Student: How does an antibody grip a mostly helical surface where small hydrophobic side chains sit among lysines, glutamates and an arginine? That is the problem posed by this site on a DUF1840 domain-containing protein from Pseudomonadota.

The target sequence is: MLITFRCKAYANITMFGDVGLQMLKLMGHSETVPGAILANDVPQALEQLKAAVEVEKRKAANAEPENDSDEDAEPAISVNHRALPLIELLSAAVKEKCDVMWEST

The starting antibody Fv is: VH: QVQLVQSGAEVKKPGASVKVSCKASGYTVTDSFMNWVRQAPGQGLEWMGDILLGEGLPQYDKKFQGRVTMTRDTSISTAYMELSRLRSDDTAVYYCARPVGFYYDFFGELVWGQGTTVTVSS VL: DIQMTQSPSFLSASVGDRVTITCRASQGISFILAWYQQKPEKAPKRLIYAASFLDSGVPSRFSGSGSGTEFTLTISSLQPEDFATYYCQQHSDGTWTFGQGTKLEIK

In silico complex, binder last:
């Protein structure tokens, strides 16, 4: 299953379904597909996603001992890289005051 | 409701250390940031750093790196800020502050402690 | 590092006036900006988050606007209880940076 996020102000962002559901959770939204966030609520969703990314970056930075900490670092790095396109879409939606929608594809 | 209660005022000599506590009441500590901010007399607000409470992972502003240590004890819902090698220009009110609720909640109320006055004089 | 510059540093105005305080970031911070009010011997109180959203219980005469590098706080009709120092604050990079403050006196 794939999840596609879209708004009028940015190119569509498509993710594997489990990644897309994780993004919805980190945005503070229910993991309901399809769904939408109204323009007035998009700034809150973006702030929550950015905060979650910062938490994961802090954990990754502190999980690099010499011996055997790689398993925790991998998820944190992946979350940061996977969230960047969606952060850009949400940022564009805030700027242009657009709703954000998503659906399975 | 959430309250942050800080330890009492302190008077220190140059070269000493101070450890300020900030006890949260009204909820269980979760993954969230406790921020530390100071304000010298007649001056503006100065962020010192924060700590991710669930993991105990601190981040310090460059100005305080090497002199500040931020810790927490989750069993008593208390965060700590320790500043070493005190100078007279460290005289300030020290505040703790955090978001209310879950650790991503920038949209809820931001709660501040009452402040702790630290005076550094010879 | 992100620098935050407020203007004016000092403002004197009468009850009923419209006042505007500006805040400039040294680099783009999107809308990741808060405004604080601080009265003497009190902890700061957040008024506005995400550049334009009022905190709970904040009077509607307060408003915020801007994005990117330029932001404003407006008080549409100044009241006696608005005598305070106002700070902007960014957190777009996971650190907090405050502006220098604007002291608002009411005549």
């Amino acid at each position: 299953m794939l999840i596609t996020f879209r708004c009028k102000a940015y190119a569509n962002i498509t993710m594997f379904g489990d990644v897309g559901l994780q993004m919805l959770k980190l945005m503070g939204h229910s993991e309901t597909v399809p769904g939408a966030i109204l323009a007035n609520d998009v700034p809150q969703a973006l702030e929550q996603l950015k905060a979650a990314v910062e938490v994961e970056k802090r954990k990754a930075a502190n999980a690099e001992p010499e011996n055997d900490s790689d398993e925790d670092a991998e998820p944190a790095i992946s979350v940061n890289h996977r969230a960047l396109p969606l952060i850009e879409l949400l940022s564009a939606a805030v700027k242009e005051k657009c709703d954000v929608m998503w659906e399975s594809t | 409701q959430v309250q942050l209660v800080q330890s009492g005022a302190e008077v220190k000599k140059p070269g000493a250390s101070v450890k300020v506590s900030c006890k949260a009441s009204g909820y269980t500590v979760t993954d969230s940031f406790m921020n530390w901010v100071r304000q010298a007399p007649g001056q503006g607000l100065e962020w010192m750093g924060d700590i991710l409470l669930g993991e105990g992972l601190p981040q310090y502003d460059k100005k305080f790196q090497g002199r500040v240590t931020m810790t927490r004890d989750t069993s008593i819902s208390t965060a700590y800020m320790e500043l070493s090698r005190l100078r007279s220009d460290d005289t300030a009110v020290y505040y703790c502050a955090r978001p209310v609720g879950f650790y991503y909640d920038f949209f809820g109320e931001l709660v501040w402690g009452q402040g702790t006055t630290v005076t550094v004089s010879s | 590092d992100i620098q935050m510059t407020q203007s004016p540093s000092f403002l004197s105005a009468s009850v009923g006036d419209r006042v505007t305080i500006t805040c400039r970031a040294s680099q783009g911070i999107s809308f990741i900006l808060a405004w604080y009010q601080q009265k003497p011997e009190k902890a700061p109180k957040r008024l506005i988050y995400a550049a334009s959203f009022l905190d709970s219980g904040v009077p509607s005469r307060f408003s915020g606007s801007g994005s990117g590098t330029e932001f404003t706080l407006t008080i549409s009709s100044l009241q006696p209880e608005d005598f305070a120092t106002y700070y902007c604050q960014q957190h777009s990079d996971g650190t907090w940076t405050f502006g220098q403050g604007t002291k608002l006196e009411i005549k």

Tutor: It has to cover nonpolar surface without burying charges that lack partners. All structures and outcomes here are computed rather than measured. Binder residues carry HC for heavy chain or LC for light chain, and residues without a prefix belong to the target. Numbering is sequential along each chain. Each variant is built on the baseline, the best design so far.

Student: How does HC F33D/D50A/I51G affect the favourability of binding?

Tutor: It is predicted to go down, so the start remains the baseline. There, HC F33 rests against V55 and R58, HC D50 forms a salt bridge with R58, and HC I51 grazes that arginine. The variant has no reliable pose. Losing both the ring and the charge partner is a plausible cause.

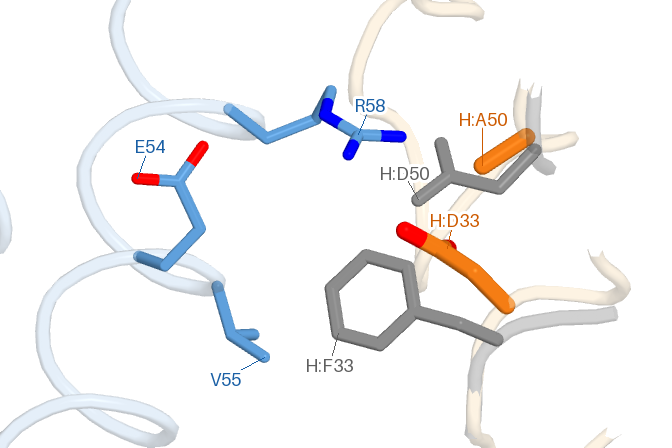
HC F33D/D50A on the earlier pose near E54, V55 and R58, with old side chains gray, new ones orange and target residues blue. Here and below, any dashes link polar atoms that lie close in one sampled model; some don't hold up in repeat predictions, and the text doesn't count them.

Student: Would HC L52I/V100I with LC I32D bind more weakly than the baseline, or more strongly?

Tutor: More strongly, the prediction says, and all three changes carry forward. LC I32 lies against E47, whereas the aspartate forms a salt bridge with K50, which may outweigh having the negative E47 nearby. HC I52 keeps the packing against V55 and R58, and HC position 100 has no steady contact either way. The pose also shifts, so no single change earns the credit.

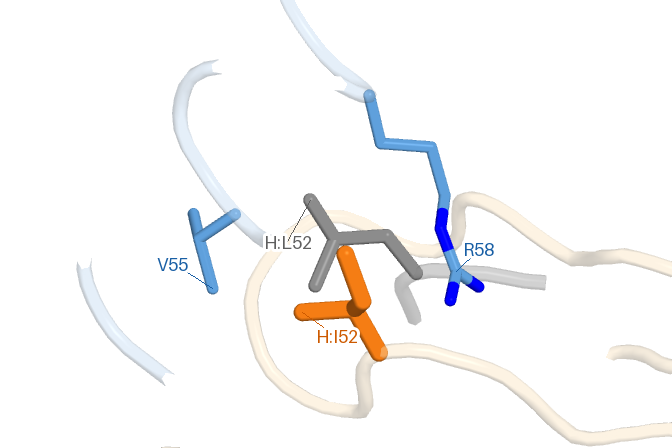
HC L52I beside V55 and R58.

Student: What is the binding consequence of HC F33D/P58A with LC S52I?

Tutor: Decline, as modelled. HC F33 now covers A51 and E54, while aspartate finds no steady partner and may be repelled by E54. LC S52I removes a hydrogen bond to K97, and HC position 58 only brushes R58 in both forms. The pose shifts, and the baseline stands.

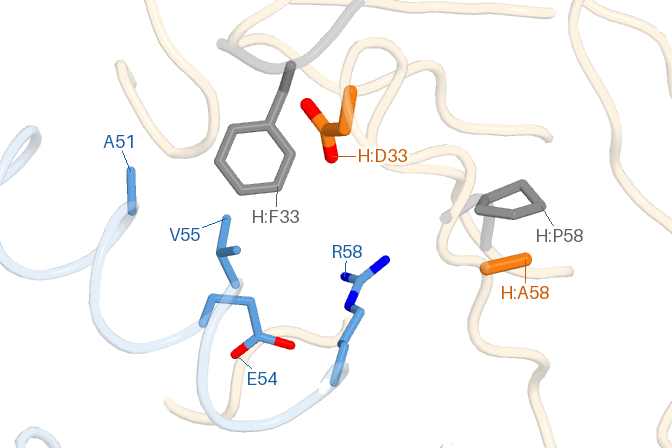
HC F33D/P58A with A51, E54, V55 and R58.

Student: Is HC D50T/Q59R/Y103P affinity-enhancing, affinity-reducing or affinity-neutral?

Tutor: Strongly affinity-reducing in the prediction, with no dependable pose. Threonine cannot replace the salt bridge from HC D50 to R58, and HC Q59R puts a positive charge where glutamine lies against that arginine. HC Y103 only skims G28 and H29, though proline could distort its loop.

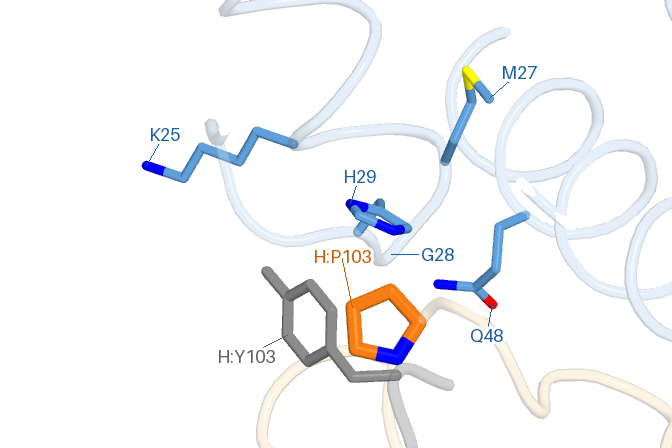
HC Y103P on the earlier pose near K25, G28, H29 and Q48.

Student: How would you classify HC F33Y/I51V: enhancing, neutral or detrimental?

Tutor: Detrimental to computed affinity. The ring at HC position 33 leaves A51 and E54 for R58, while HC position 51 stays marginal. Elsewhere, LC Y49 loses P43 and LC F53 loses V94, although HC Y104 and HC F107 gain contacts. The added hydroxyl may fit poorly, but its effect is not isolated.

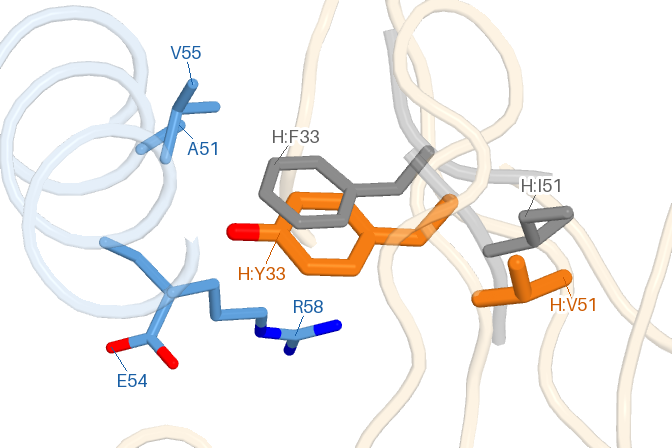
HC F33Y/I51V with A51, E54, V55 and R58.

Student: Before I order HC L57Q with LC F31R/S52V, does it hurt binding?

Tutor: Yes, predicted binding suffers badly, and no trustworthy pose emerges. HC L57 lies along R58, K59 and N62, with a backbone hydrogen bond to R58. LC F31 covers L46, S91, V94 and K95, a partly greasy patch whose lysine probably disfavours arginine. Valine also lacks the hydroxyl that LC S52 offers K97.

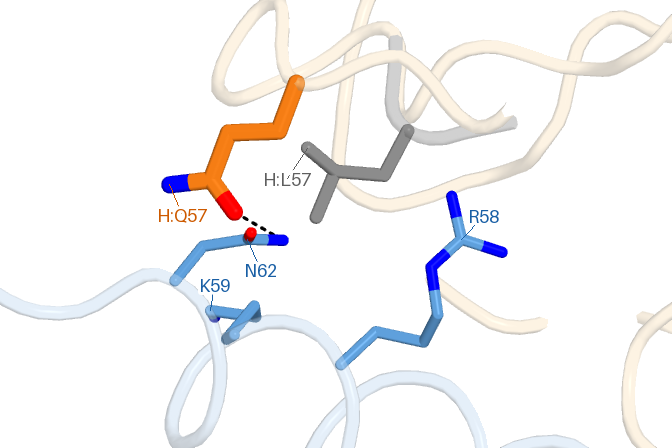
HC L57Q beside R58, K59 and N62.

Student: What happens to the favourability of binding with HC F102R/Y103F?

Tutor: It is expected to fall. HC F102 grazes G28, and arginine finds no steady partner. HC F103 reaches V55 in place of the tyrosine's faint contact with G28 and H29, while LC F31 loses K95. These mixed contacts do not clearly explain the decline.

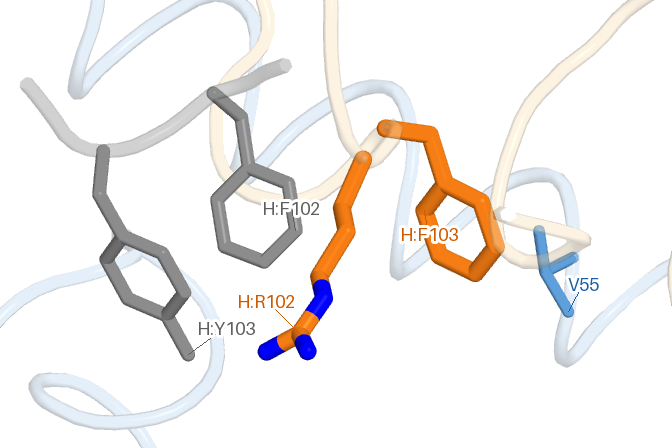
HC F102R/Y103F near V55, with the old binder laid onto the new pose.

Student: Is HC F102Y with LC H91Y/G94S a weaker or a stronger binder?

Tutor: Stronger, by prediction, and it becomes the baseline. LC Y91 packs against E47, which histidine hardly reaches. LC S94 touches and hydrogen-bonds to E54, where glycine has no steady contact. HC Y102 stays peripheral, near G28 and Q48. Neutral polar groups plausibly suit these glutamates, though the contributions cannot be separated.

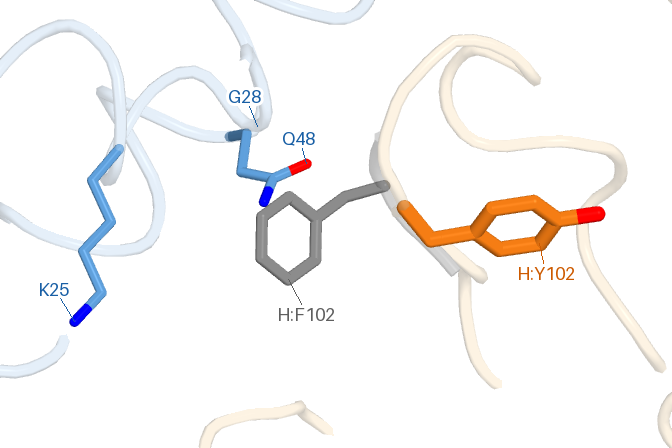
HC F102Y near K25, G28 and Q48.

Student: Can you sum up the effect of LC F31H/A50L?

Tutor: A large predicted decline. Histidine keeps K95 but gives up the phenylalanine's contacts with L46, S91 and V94. LC A50 sits against P43, and the bulkier leucine also meets E47. The pose shifts and the hydrogen bond to K97 disappears. Lost hydrophobic cover and crowding may both contribute.

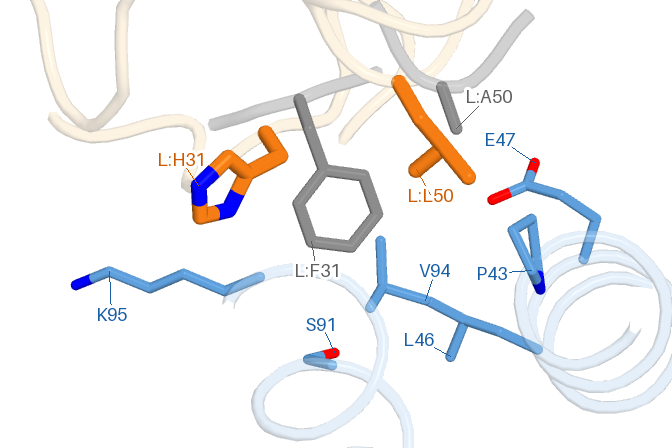
LC F31H/A50L with P43, L46, E47, S91, V94 and K95.

Student: Which affinity category fits HC F33Y/I52L with LC W96S?

Tutor: Sharply affinity-reducing, as computed. HC F33 spans A51, E54 and V55 in this baseline, but tyrosine keeps only A51. HC L52 still meets V55 and R58. LC position 96 has no steady contact in either form, yet LC Y91 loses E47, so the tryptophan might support its neighbours.

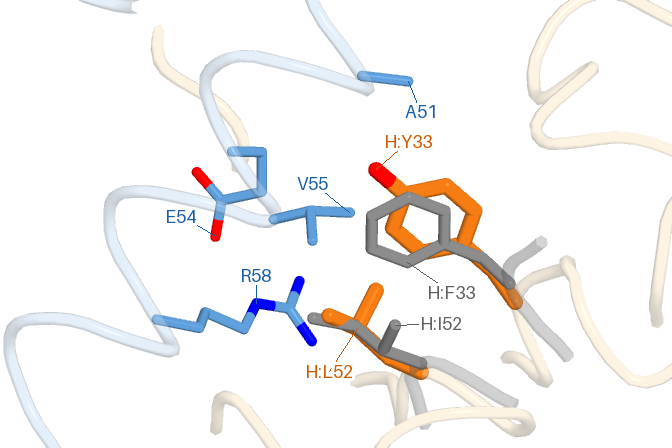
HC F33Y/I52L with A51, E54, V55 and R58.

Student: Is HC I52L/Y102F with LC D32I enhancing, neutral or detrimental?

Tutor: Highly detrimental to modelled affinity. Each change restores a starting residue. LC D32I gives up the salt bridge to K50, HC L52 holds V55 but loses R58, and HC position 102 remains peripheral. A new salt bridge from HC E55 to K59 apparently fails to compensate.

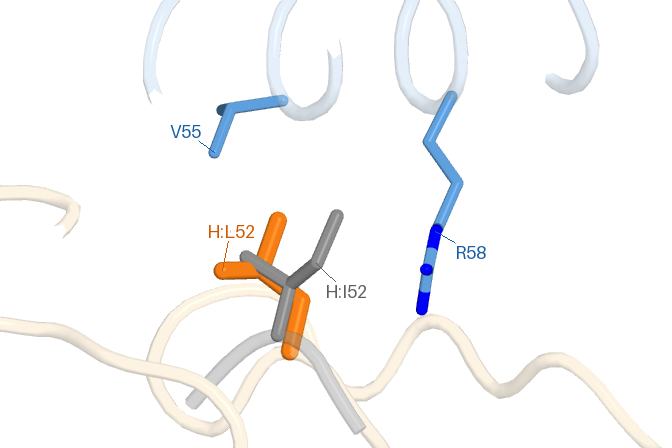
HC I52L beside V55 and R58.

Student: Would ordering just HC F33Y/I52L hurt binding?

Tutor: Yes, predicted binding suffers greatly, even with LC W96 intact. HC Y33 touches V55 and R58 but leaves A51 and E54, and HC L52 loses R58. Light-chain contacts with P43, Q44 and K97 also go, suggesting that these conservative changes alter how the whole Fv sits.

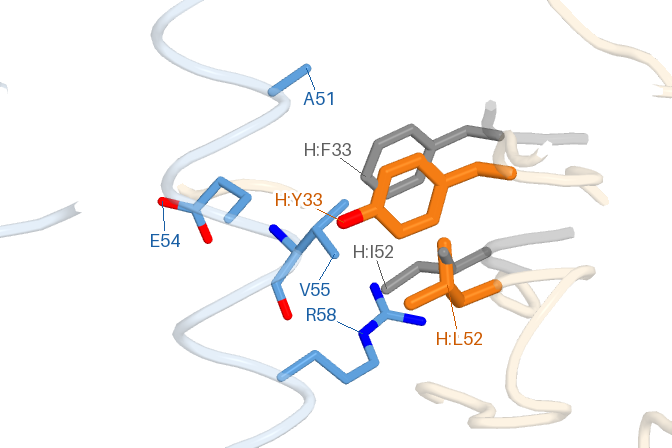
HC F33Y/I52L near A51, E54, V55 and R58.

Student: How does binding favourability respond to HC I52V/Y104W?

Tutor: It is predicted to be about unchanged, so the baseline stays. HC V52 preserves the packing against V55 and R58, while the ring at HC position 104 moves from H29 to S30. Valine, like isoleucine and unlike leucine, branches at the beta carbon, which may be the shape this spot prefers.

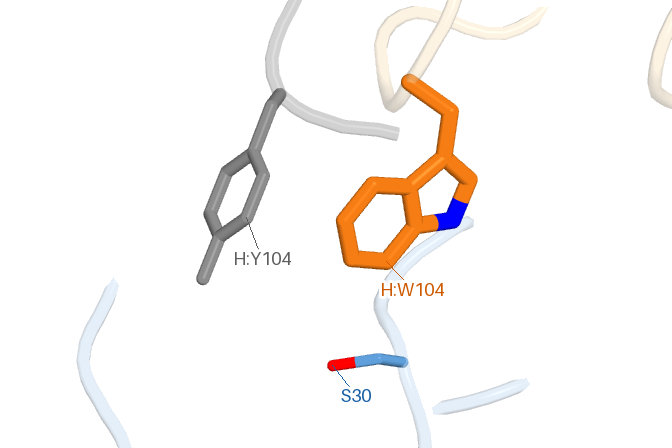
HC Y104W near S30, with the old binder laid onto the new pose.

Student: Would HC D50Y/F106H/F107Q bind more weakly or more strongly?

Tutor: Far more weakly, the prediction suggests, and its pose is uncertain. HC D50Y removes the charge paired with R58, and HC F107Q removes a ring lying against Q44 and A45. HC F106 has no steady contact to lose. Every variant replacing HC D50 lacks a reliable pose, which implicates its salt bridge, although other changes always accompany it.

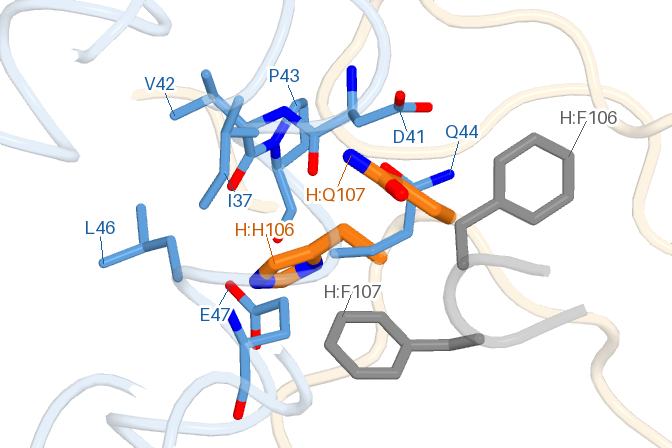
HC F106H/F107Q on the earlier pose near P43, Q44, L46 and E47.

Student: What is the verdict on HC I52L/Y104F with LC Y91K?

Tutor: Decline, in computed binding. LC K91 replaces packing against E47 with a salt bridge, and HC L52 retains V55 and R58. HC F104, however, leaves H29 and merely brushes G28, while HC F33 loses A51 and LC S52 loses K97. An exposed charge pair competes with water and may not repay such losses.

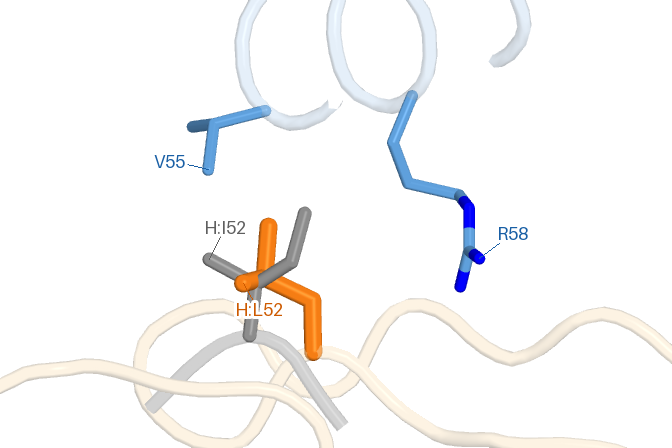
HC I52L with V55 and R58.

Student: How would you categorise the affinity effect of HC V29F/F107Y?

Tutor: Affinity-enhancing, as predicted, and both changes join the baseline. HC position 29 has no steady target contact before or after, and HC Y107 gives up the phenylalanine's packing against Q44 and A45. The contacts do not explain the gain, though an effect on loop shape is possible.

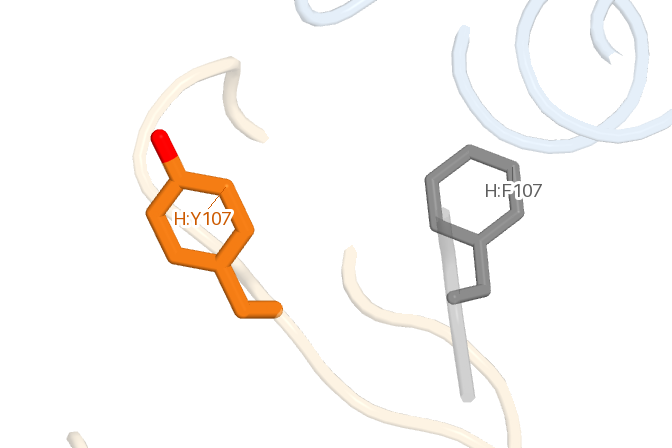
HC F107Y, with the old binder laid onto the new pose and no target residue close enough to draw.

Student: How do you classify HC Y102I with LC F53I?

Tutor: Detrimental to predicted affinity, so neither is kept. HC Y102 now rests on A51 and V55, and isoleucine meets A52 and V55 instead. LC F53 spans N40, P43, V94 and K97, whereas isoleucine reaches only P43, and neighbouring light-chain contacts vanish too. A broad ring probably covers this surface better.

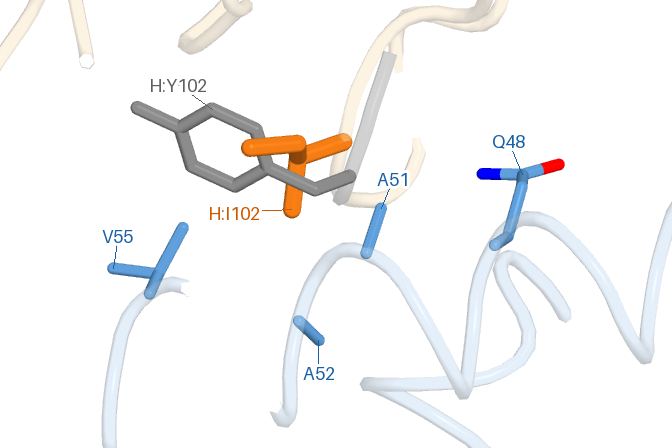
HC Y102I with Q48, A51, A52 and V55.

Student: Which design is best overall?

Tutor: The one carrying HC V29F/L52I/V100I/F102Y/F107Y and LC I32D/H91Y/G94S. It is predicted to bind far better than the start, with a confidently modelled interface.

Its sequence is: VH: QVQLVQSGAEVKKPGASVKVSCKASGYTFTDSFMNWVRQAPGQGLEWMGDIILGEGLPQYDKKFQGRVTMTRDTSISTAYMELSRLRSDDTAVYYCARPIGYYYDFYGELVWGQGTTVTVSS VL: DIQMTQSPSFLSASVGDRVTITCRASQGISFDLAWYQQKPEKAPKRLIYAASFLDSGVPSRFSGSGSGTEFTLTISSLQPEDFATYYCQQYSDSTWTFGQGTKLEIK

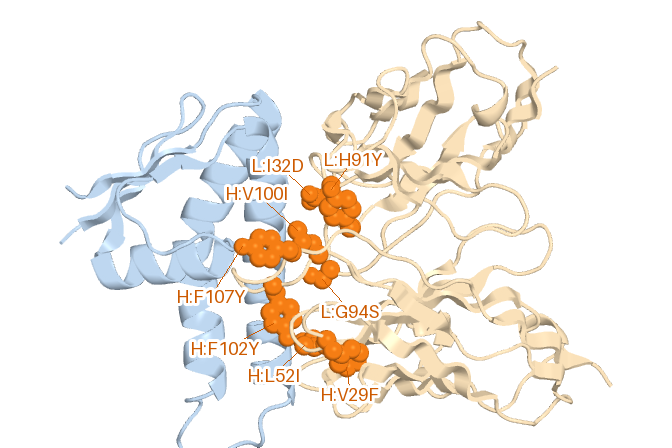
The whole final complex, with the target pale blue, the binder pale orange and side chains that differ from the start as orange spheres.

Student: So what does this target want from a binder?

Tutor: The predictions favour acidic partners for its positive charges, HC D50 for R58 and LC D32 for K50. Around A51, V55 and R58 they favour close nonpolar packing from HC F33, a beta-branched residue at HC position 52, HC L57 and HC Y102. They also favour the rings of LC F31 and LC F53 over the P43, L46 and V94 region, a small LC A50, and serines at LC positions 52 and 94 to hydrogen-bond with K97 and E54.

They argue against removing those acids, putting aspartate or tyrosine at HC position 33, returning to leucine at HC position 52, or making LC position 31 polar. Because the changes come in groups, each preference is an inference.